Biochemist: What is the target, and where does the binder sit?

Structural biologist: It is a PepSY domain-containing protein from Methylocystaceae, possibly just one domain of it. The binder is a 126-residue nanobody, and the site spans helices and neighbouring strands of the target. Every structure and every effect on binding here comes from computation, with nothing measured at the bench.

Biochemist: Here are the sequences, each numbered straight through, without an antibody numbering scheme.

Target: MARRADPSGGVDCLNGREARRAIAEKRAVTLAQALRTARDAWPGEVIDYRLCTYDGRVAYELTLLADDGRVGRVRVSASDGALLGVR

Starting nanobody: QVQLQESGGGLVQAGGSLRLSCAASGSIDDVLLTGWYRQAPGKEREFVAGIRISGRTNYADSVKGRFTISRDNAKNTVYLQMNSLKPEDTAVYYCAVNVYGSLRSPHPPPSMMDYWGQGTQVTVSS

The predicted pose of the binder on its target:
Amino acid sequence: MARRADPSGGVDCLNGREARRAIAEKRAVTLAQALRTARDAWPGEVIDYRLCTYDGRVAYELTLLADDGRVGRVRVSASDGALLGVR
Amino acid sequence: QVQLQESGGGLVQAGGSLRLSCAASGSIDDVLLTGWYRQAPGKEREFVAGIRISGRTNYADSVKGRFTISRDNAKNTVYLQMNSLKPEDTAVYYCAVNVYGSLRSPHPPPSMMDYWGQGTQVTVSS
Repeated sequence: MARRADPSGGVDCLNGREARRAIAEKRAVTLAQALRTARDAWPGEVIDYRLCTYDGRVAYELTLLADDGRVGRVRVSASDGALLGVR
Repeated sequence: QVQLQESGGGLVQAGGSLRLSCAASGSIDDVLLTGWYRQAPGKEREFVAGIRISGRTNYADSVKGRFTISRDNAKNTVYLQMNSLKPEDTAVYYCAVNVYGSLRSPHPPPSMMDYWGQGTQVTVSS
């Protein structure tokens, strides 16, 4: 049987406790800051998030829900809140 | 790791007003939703009002136009202003927060909330 592939090659995501610890220790920008970046790029309300490492760099993966039911995924740099991608 | 303490409950005559407060401590900058829930004797806990991290508010139909939720970020406190109170509003009122996500509903059921306060009694006499 094929083993489950790594979704993005080297992505490692923090569980909720670890994510909140990183934010509290100021190792990541706040969720509010990340959400500002994300909503500017993809209007919606955040319904879920993860804090993931990509090649040694930490980013928010935000899931946003639009009023019409569309779902957006936005990646935001945890170090400075910059937009990294939208899908 | 979010601690919540409600206050402001009490006995009030029908038609009166109360303001409930929910003071939060701990890591609150990441709270996706702060909500008020209530539980009358013999009934299940139900959503009353919520305020999202964005500032968007939602209300149960039974309280729309009478209750207002608001937030003071400087004090880490969320308020529920309750006007035109009715005997059927009698309940223990709980503050709760969602920090971990999975928030598709505008009126999240209690099972979606991650941390709870101990509750404050509101009694509305006829």

How do they meet?

Structural biologist: In CDR1, D30 forms a salt bridge with target R20, and L32 rests on target L31 and Y49. In CDR2, I53 covers target L31 and A32, while S54 and R56 reach the acidic target residues E45 and D67. In CDR3, V99 and Y100 lie against target R20, and S102 and L103 pair with the backbone of target I47.

Biochemist: Every swap is in the nanobody, and each mutant is built on and compared with the running best. What does Y100F+G101S do?

Structural biologist: It underperforms the starting design in silico. In CDR3, Y100 lies against target G16 and R20, and G101 grazes target I47 and D48. The mutant has no reliable placement, so its contacts are unknown. Losing glycine's flexibility may strain the loop, but the missing tyrosine hydroxyl could also matter.

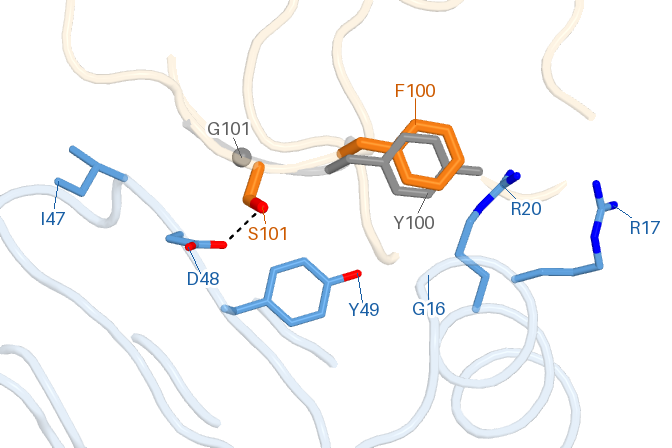
Y100F+G101S near target R20, I47 and D48, with old side chains gray, new ones orange and target residues blue. Dashes in these pictures mark polar contacts in a single prediction; only those that persist from model to model count as bonds in the text.

Biochemist: And I53V+S54T, in CDR2?

Structural biologist: Predicted affinity decreases. The shorter V53 touches target L35 in place of L31 and A32. T54 keeps the hydrogen bond to target E45 and adds contact with L35 and R39. Those gains may not repay the lost hydrophobic fit of isoleucine.

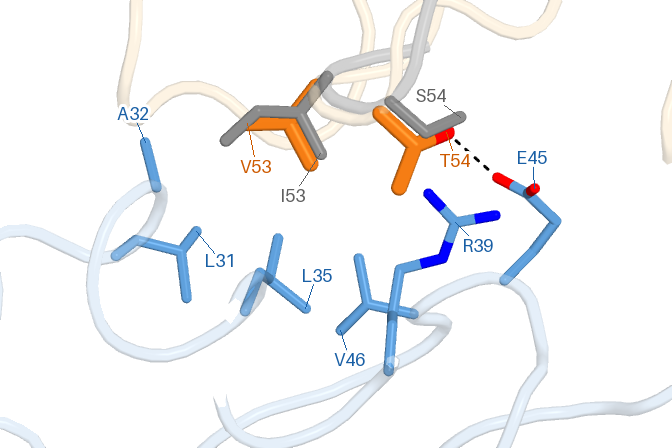
I53V+S54T among target L31, A32, L35, R39 and E45.

Biochemist: What about S102L+L103F?

Structural biologist: The modelled interface deteriorates sharply. Both original CDR3 residues make backbone hydrogen bonds with target I47, and L103 also leans on that residue. The mutant finds no convincing binding position. Backbone pairing needs a close approach, which bulkier side chains might obstruct.

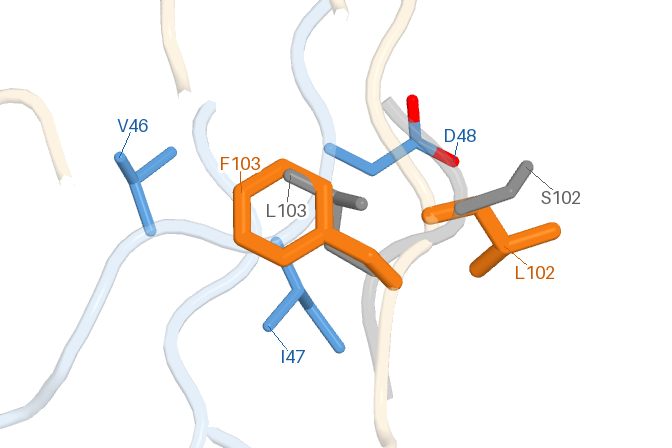
S102L+L103F laid onto the earlier pose, beside target V46, I47 and D48.

Biochemist: How does D30N+V31I fare in CDR1?

Structural biologist: Computed binding goes up, and this becomes the running best. Position 30 gives up its salt bridge with target R20 and its contact with L31. The neutral N30 lies against R20 and hydrogen-bonds to target Y49. Position 31 has no consistent target contact either way, and nanobody Y100 leaves target G16. An amide may be easier to bury here than a charge, though I31 could also help by shaping the loop.

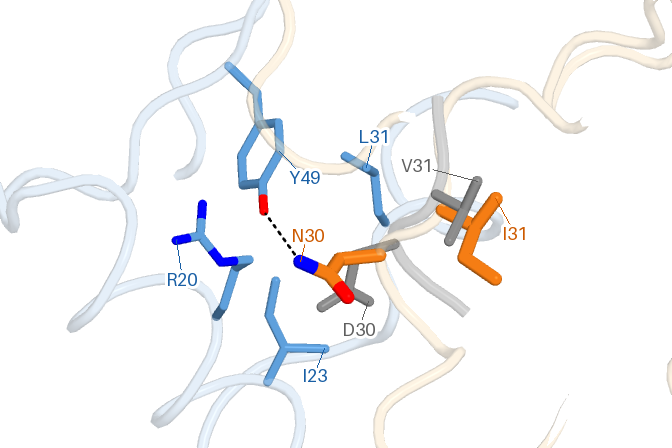
D30N+V31I near target R20, I23, L31 and Y49.

Biochemist: On that background, S54R+S102N?

Structural biologist: The pair is predicted to be very harmful. S54 hydrogen-bonds to target E45, whereas R54 bonds to the backbone of target G44 and brings a positive charge close to target R39. Nanobody I53 loses its hydrophobic contacts, R56 loses its salt bridge to E45, and R104 ends up near target R73. N102 keeps the pairing with target I47. Repulsion and a displaced CDR2 are plausible causes.

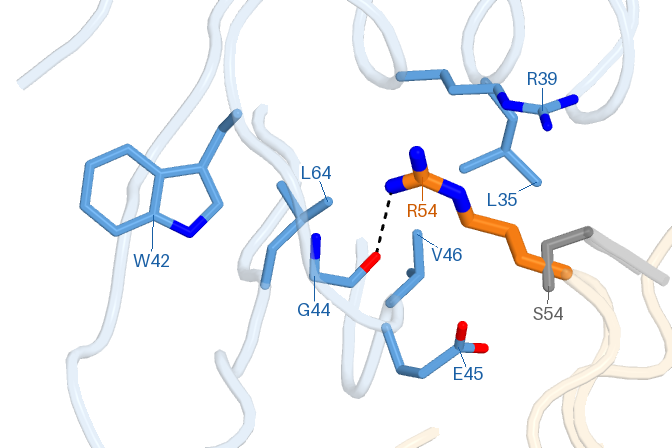
S54R beside target R39, G44 and E45.

Biochemist: What happens with R56S+V99E?

Structural biologist: Computed binding goes down. In the running best, R56 forms salt bridges with target E45 and D67, and serine leaves just a hydrogen bond to E45. E99 adds a salt bridge to target R20, which valine only rests against. Nanobody L32 and R52 gain contacts with target V46, and Y100 regains G16, but S102 loses its backbone bond to I47. The losses appear to outweigh the gains.

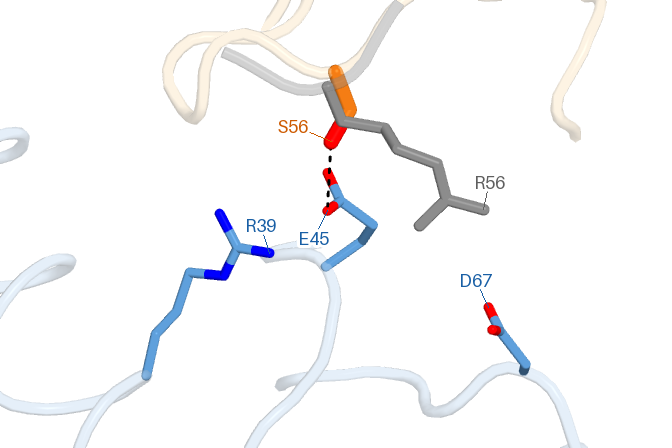
R56S with target R39, E45 and D67.

Biochemist: And D29W+S102H?

Structural biologist: This mutant underperforms in silico. In CDR1, D29 only brushes target I23 and L31, while W29 settles against I23 and A24. H102 keeps the backbone bond to target I47 and adds a hydrogen bond to D48. Both look like gains, so the contacts don't explain the result.

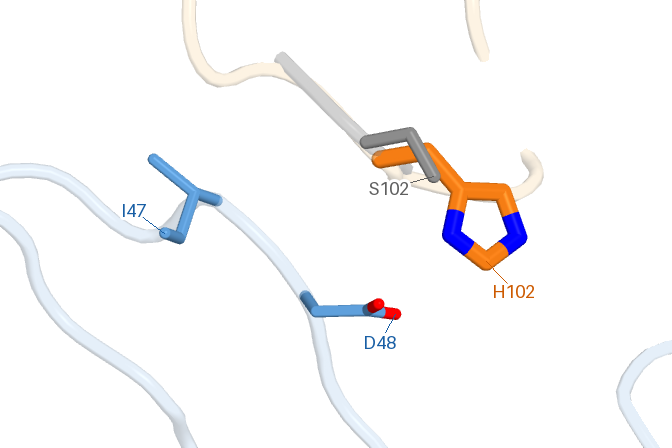
S102H next to target I47 and D48.

Biochemist: What does N30Q+S102W give?

Structural biologist: A steep decrease in predicted affinity. N30 touches target R20 and Y49, and S102 pairs with target I47, but the mutant cannot be placed with confidence. Tryptophan may crowd the strand pairing, although a contribution from the longer glutamine can't be excluded.

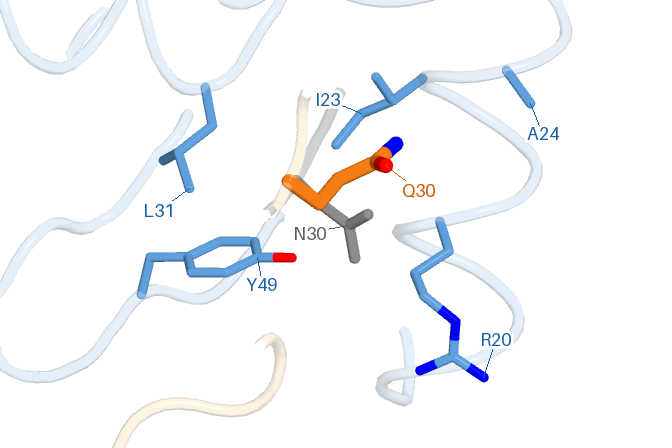
N30Q near target R20, I23, L31 and Y49.

Biochemist: How about S27T+Y100K?

Structural biologist: The modelled interface improves, making this the running best. Neither serine nor threonine at CDR1 position 27 holds a steady target contact in this comparison. Y100 lies against target R20 and hydrogen-bonds to it, whereas K100 only skims R20 and D48. Nanobody N30 also loses its bond to target Y49. The contacts leave the gain unexplained, though the tyrosine is apparently dispensable.

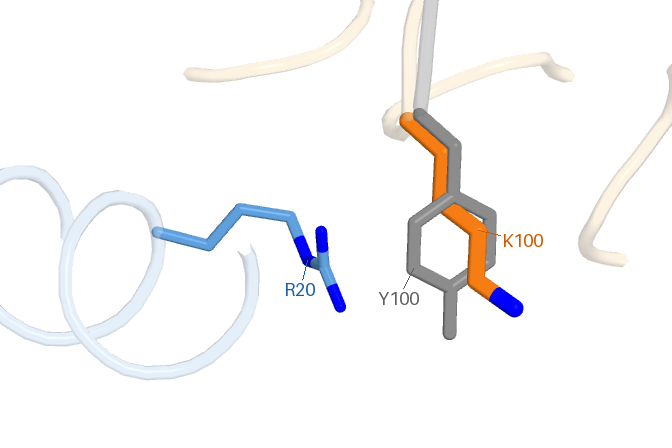
Y100K beside target R20.

Biochemist: With those swaps kept, what does S54G+R56Y do?

Structural biologist: Predicted affinity decreases. G54 makes a backbone hydrogen bond to target R39 but lacks the hydroxyl that bonds to E45. Y56 spreads over target R39, G44 and E45 and bonds to the G44 backbone, giving up both of arginine's salt bridges. Nanobody R52 picks up a salt bridge with E45, seemingly too little compensation at this acidic patch.

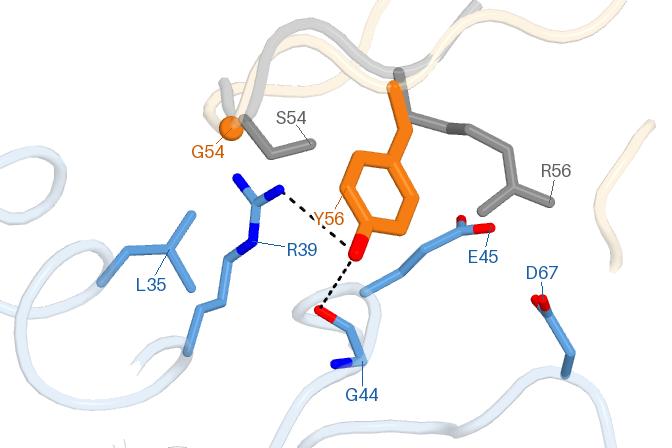
S54G+R56Y among target R39, G44, E45 and D67.

Biochemist: And R56Y+R104T?

Structural biologist: Computed binding goes down a long way. The nanobody adopts a different pose, with Y56 away from target E45 and D67, lying against W42, P43, A66 and R70 and hydrogen-bonding to D68 and R70. In CDR3, R104 lightly touches target I47, L65 and V71, while T104 has no lasting contact. The two arginines may together help fix the orientation.

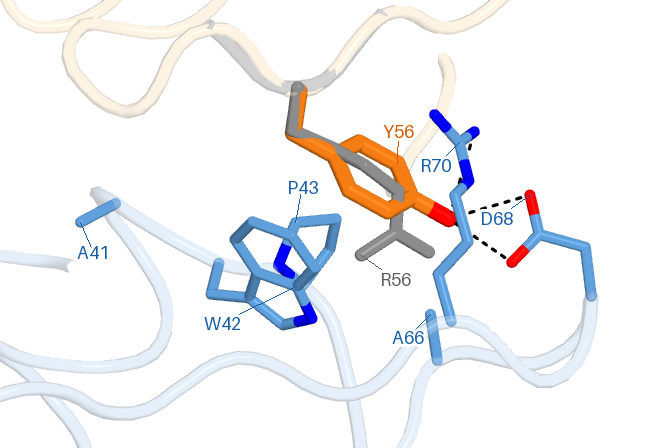
R56Y near target W42, P43, A66, D68 and R70, with the old binder laid onto the new pose.

Biochemist: What about S54N+S102N?

Structural biologist: It underperforms badly in silico. N54 still touches target R39 but loses the hydrogen bond to E45, although nanobody R52 gains a salt bridge there. N102 keeps the pairing with target I47 but lacks the backbone bond to D48 that S102 makes in the running best. Serine's small size may allow a closer fit at either position.

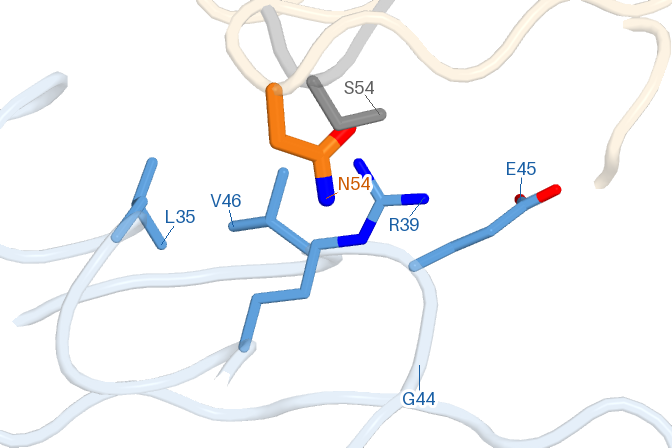
S54N near target L35, R39 and E45.

Biochemist: How does D29F+R52Y turn out?

Structural biologist: The modelled interface deteriorates markedly. F29 lies on target I23 and A24, where aspartate makes only glancing contact with I23, K26 and L31. In CDR2, Y52 still touches target E45 but loses arginine's hydrogen bond to the V46 backbone, and nanobody S102 loses its bond to D48. A weaker hold on the strand could be responsible, though neither mutant with an aromatic at 29 comes out ahead.

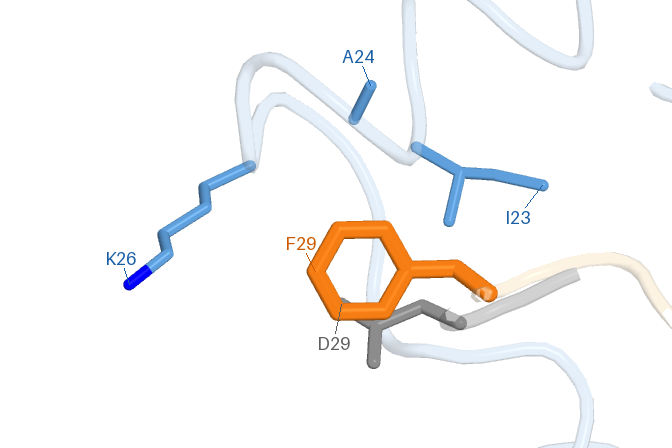
D29F beside target I23, A24 and K26.

Biochemist: And N30M+S54E?

Structural biologist: These swaps are predicted to be strongly harmful. N30 rests on target R20 and I23, and S54 bonds to target E45, but no dependable pose emerges for the mutant. A glutamate at 54 might be repelled by E45, while methionine's share is unknown.

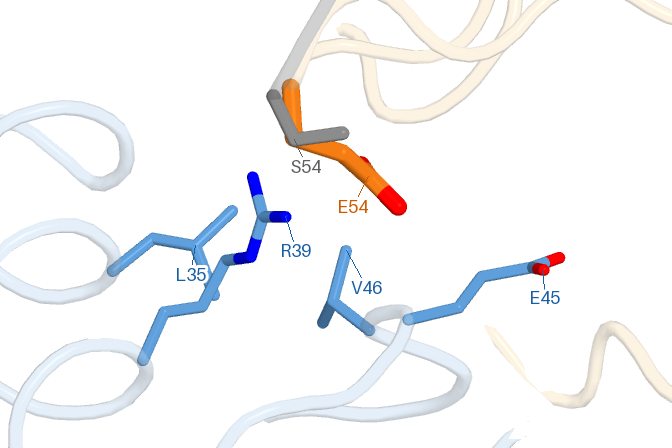
S54E near target L35, R39 and E45.

Biochemist: What comes of I53W+S54F?

Structural biologist: Predicted affinity decreases greatly. I53 fits against target L31 and A32, with S54 beside R39 and E45, and the mutant's position is too uncertain to read contacts from. Two large rings may not fit against the helix, and phenylalanine has no hydroxyl to offer E45.

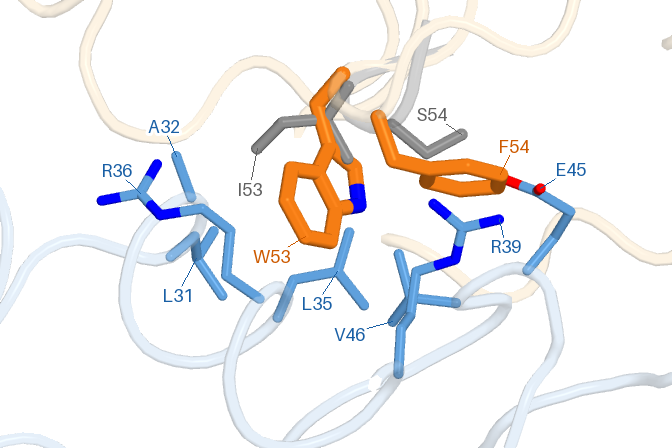
I53W+S54F laid onto the earlier pose, near target L31, A32, R39 and E45.

Biochemist: What does N30Y+K100E do?

Structural biologist: It outperforms the running best in silico and takes its place. Y30 lies against target R20, without asparagine's contact with I23. E100, like lysine, only skims target R20 and D48. An aromatic ring can stack on arginine, and a nearby negative charge might suit R20 too, but the contacts don't show which swap matters. Charge can't be the whole story at 100, since lysine also features in an improved mutant.

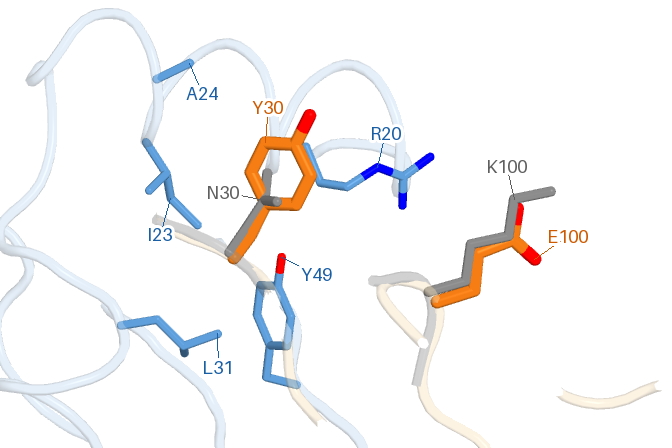
N30Y+K100E near target R20, I23 and Y49.

Biochemist: From there, Y30D+V99D?

Structural biologist: Computed binding goes down heavily. D30 restores the salt bridge to target R20, touches T30 and L31, and hydrogen-bonds to the backbone of L31 and A32. D99 stays against R20 and adds a backbone bond to target Y49. Nanobody L32 gains target V46, but R52 loses E45 and V46, and S102 loses D48. The gains along the helices may come at the strand's expense, and burying two carboxylates could be costly.

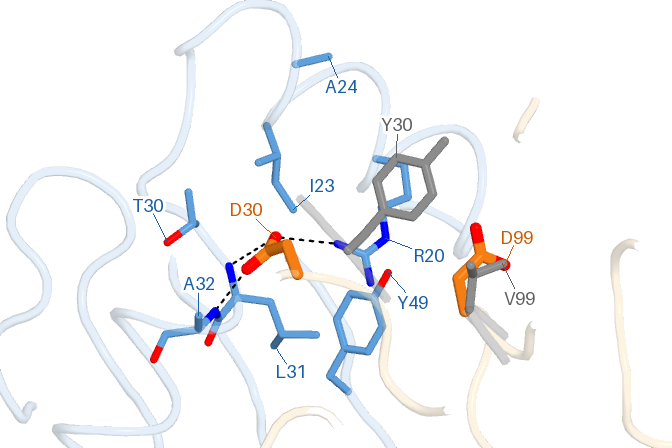
Y30D+V99D among target R20, T30, L31, A32 and Y49.

Biochemist: Which design is best overall?

Structural biologist: The N30Y+K100E mutant, which carries S27T+D30Y+V31I+Y100E relative to the start. Its predicted affinity is far higher than the starting design's, and its interface is modelled with confidence, with T27 now resting on target A24.

Final nanobody: QVQLQESGGGLVQAGGSLRLSCAASGTIDYILLTGWYRQAPGKEREFVAGIRISGRTNYADSVKGRFTISRDNAKNTVYLQMNSLKPEDTAVYYCAVNVEGSLRSPHPPPSMMDYWGQGTQVTVSS

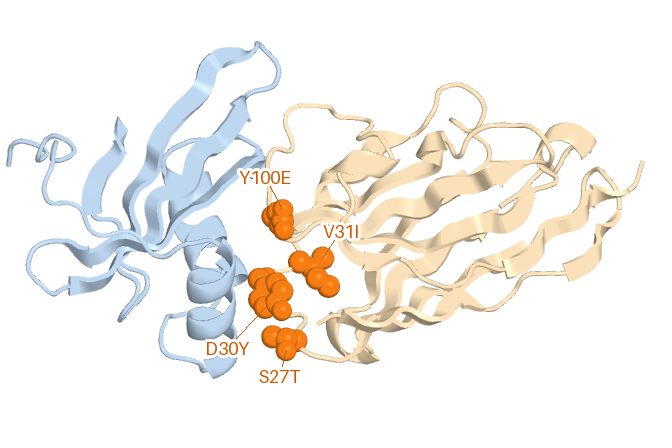
The final complex, with the target pale blue, the nanobody pale orange and side chains that differ from the start as orange spheres.

Biochemist: So what does this target want from a binder?

Structural biologist: Since the swaps come in pairs, preferences at single positions are inferences. The predictions favor a CDR3 that pairs with the backbone of target I47, through a small S102 and a hydrophobic L103, with R104 alongside. In CDR2 they favor I53 on target L31 and A32, serine at 54 bonding to E45, R52 reaching the V46 backbone, and R56 bridging E45 and D67. Nanobody L32 covers target L31 and Y49 in both the starting and final designs.

Against target R20, they favor neutral side chains, with tyrosine or asparagine at 30 and valine at 99, while the more peripheral position 100 accepts either charge. They disfavor replacing serine at 54 or 102, especially with something bulky, as well as changing the size of I53, removing the arginines, or adding aromatics at 29. Acids at 30 or 99 are also best avoided, because mutants that gain a salt bridge to R20 lose bonds to the target's strand and show lower predicted affinity.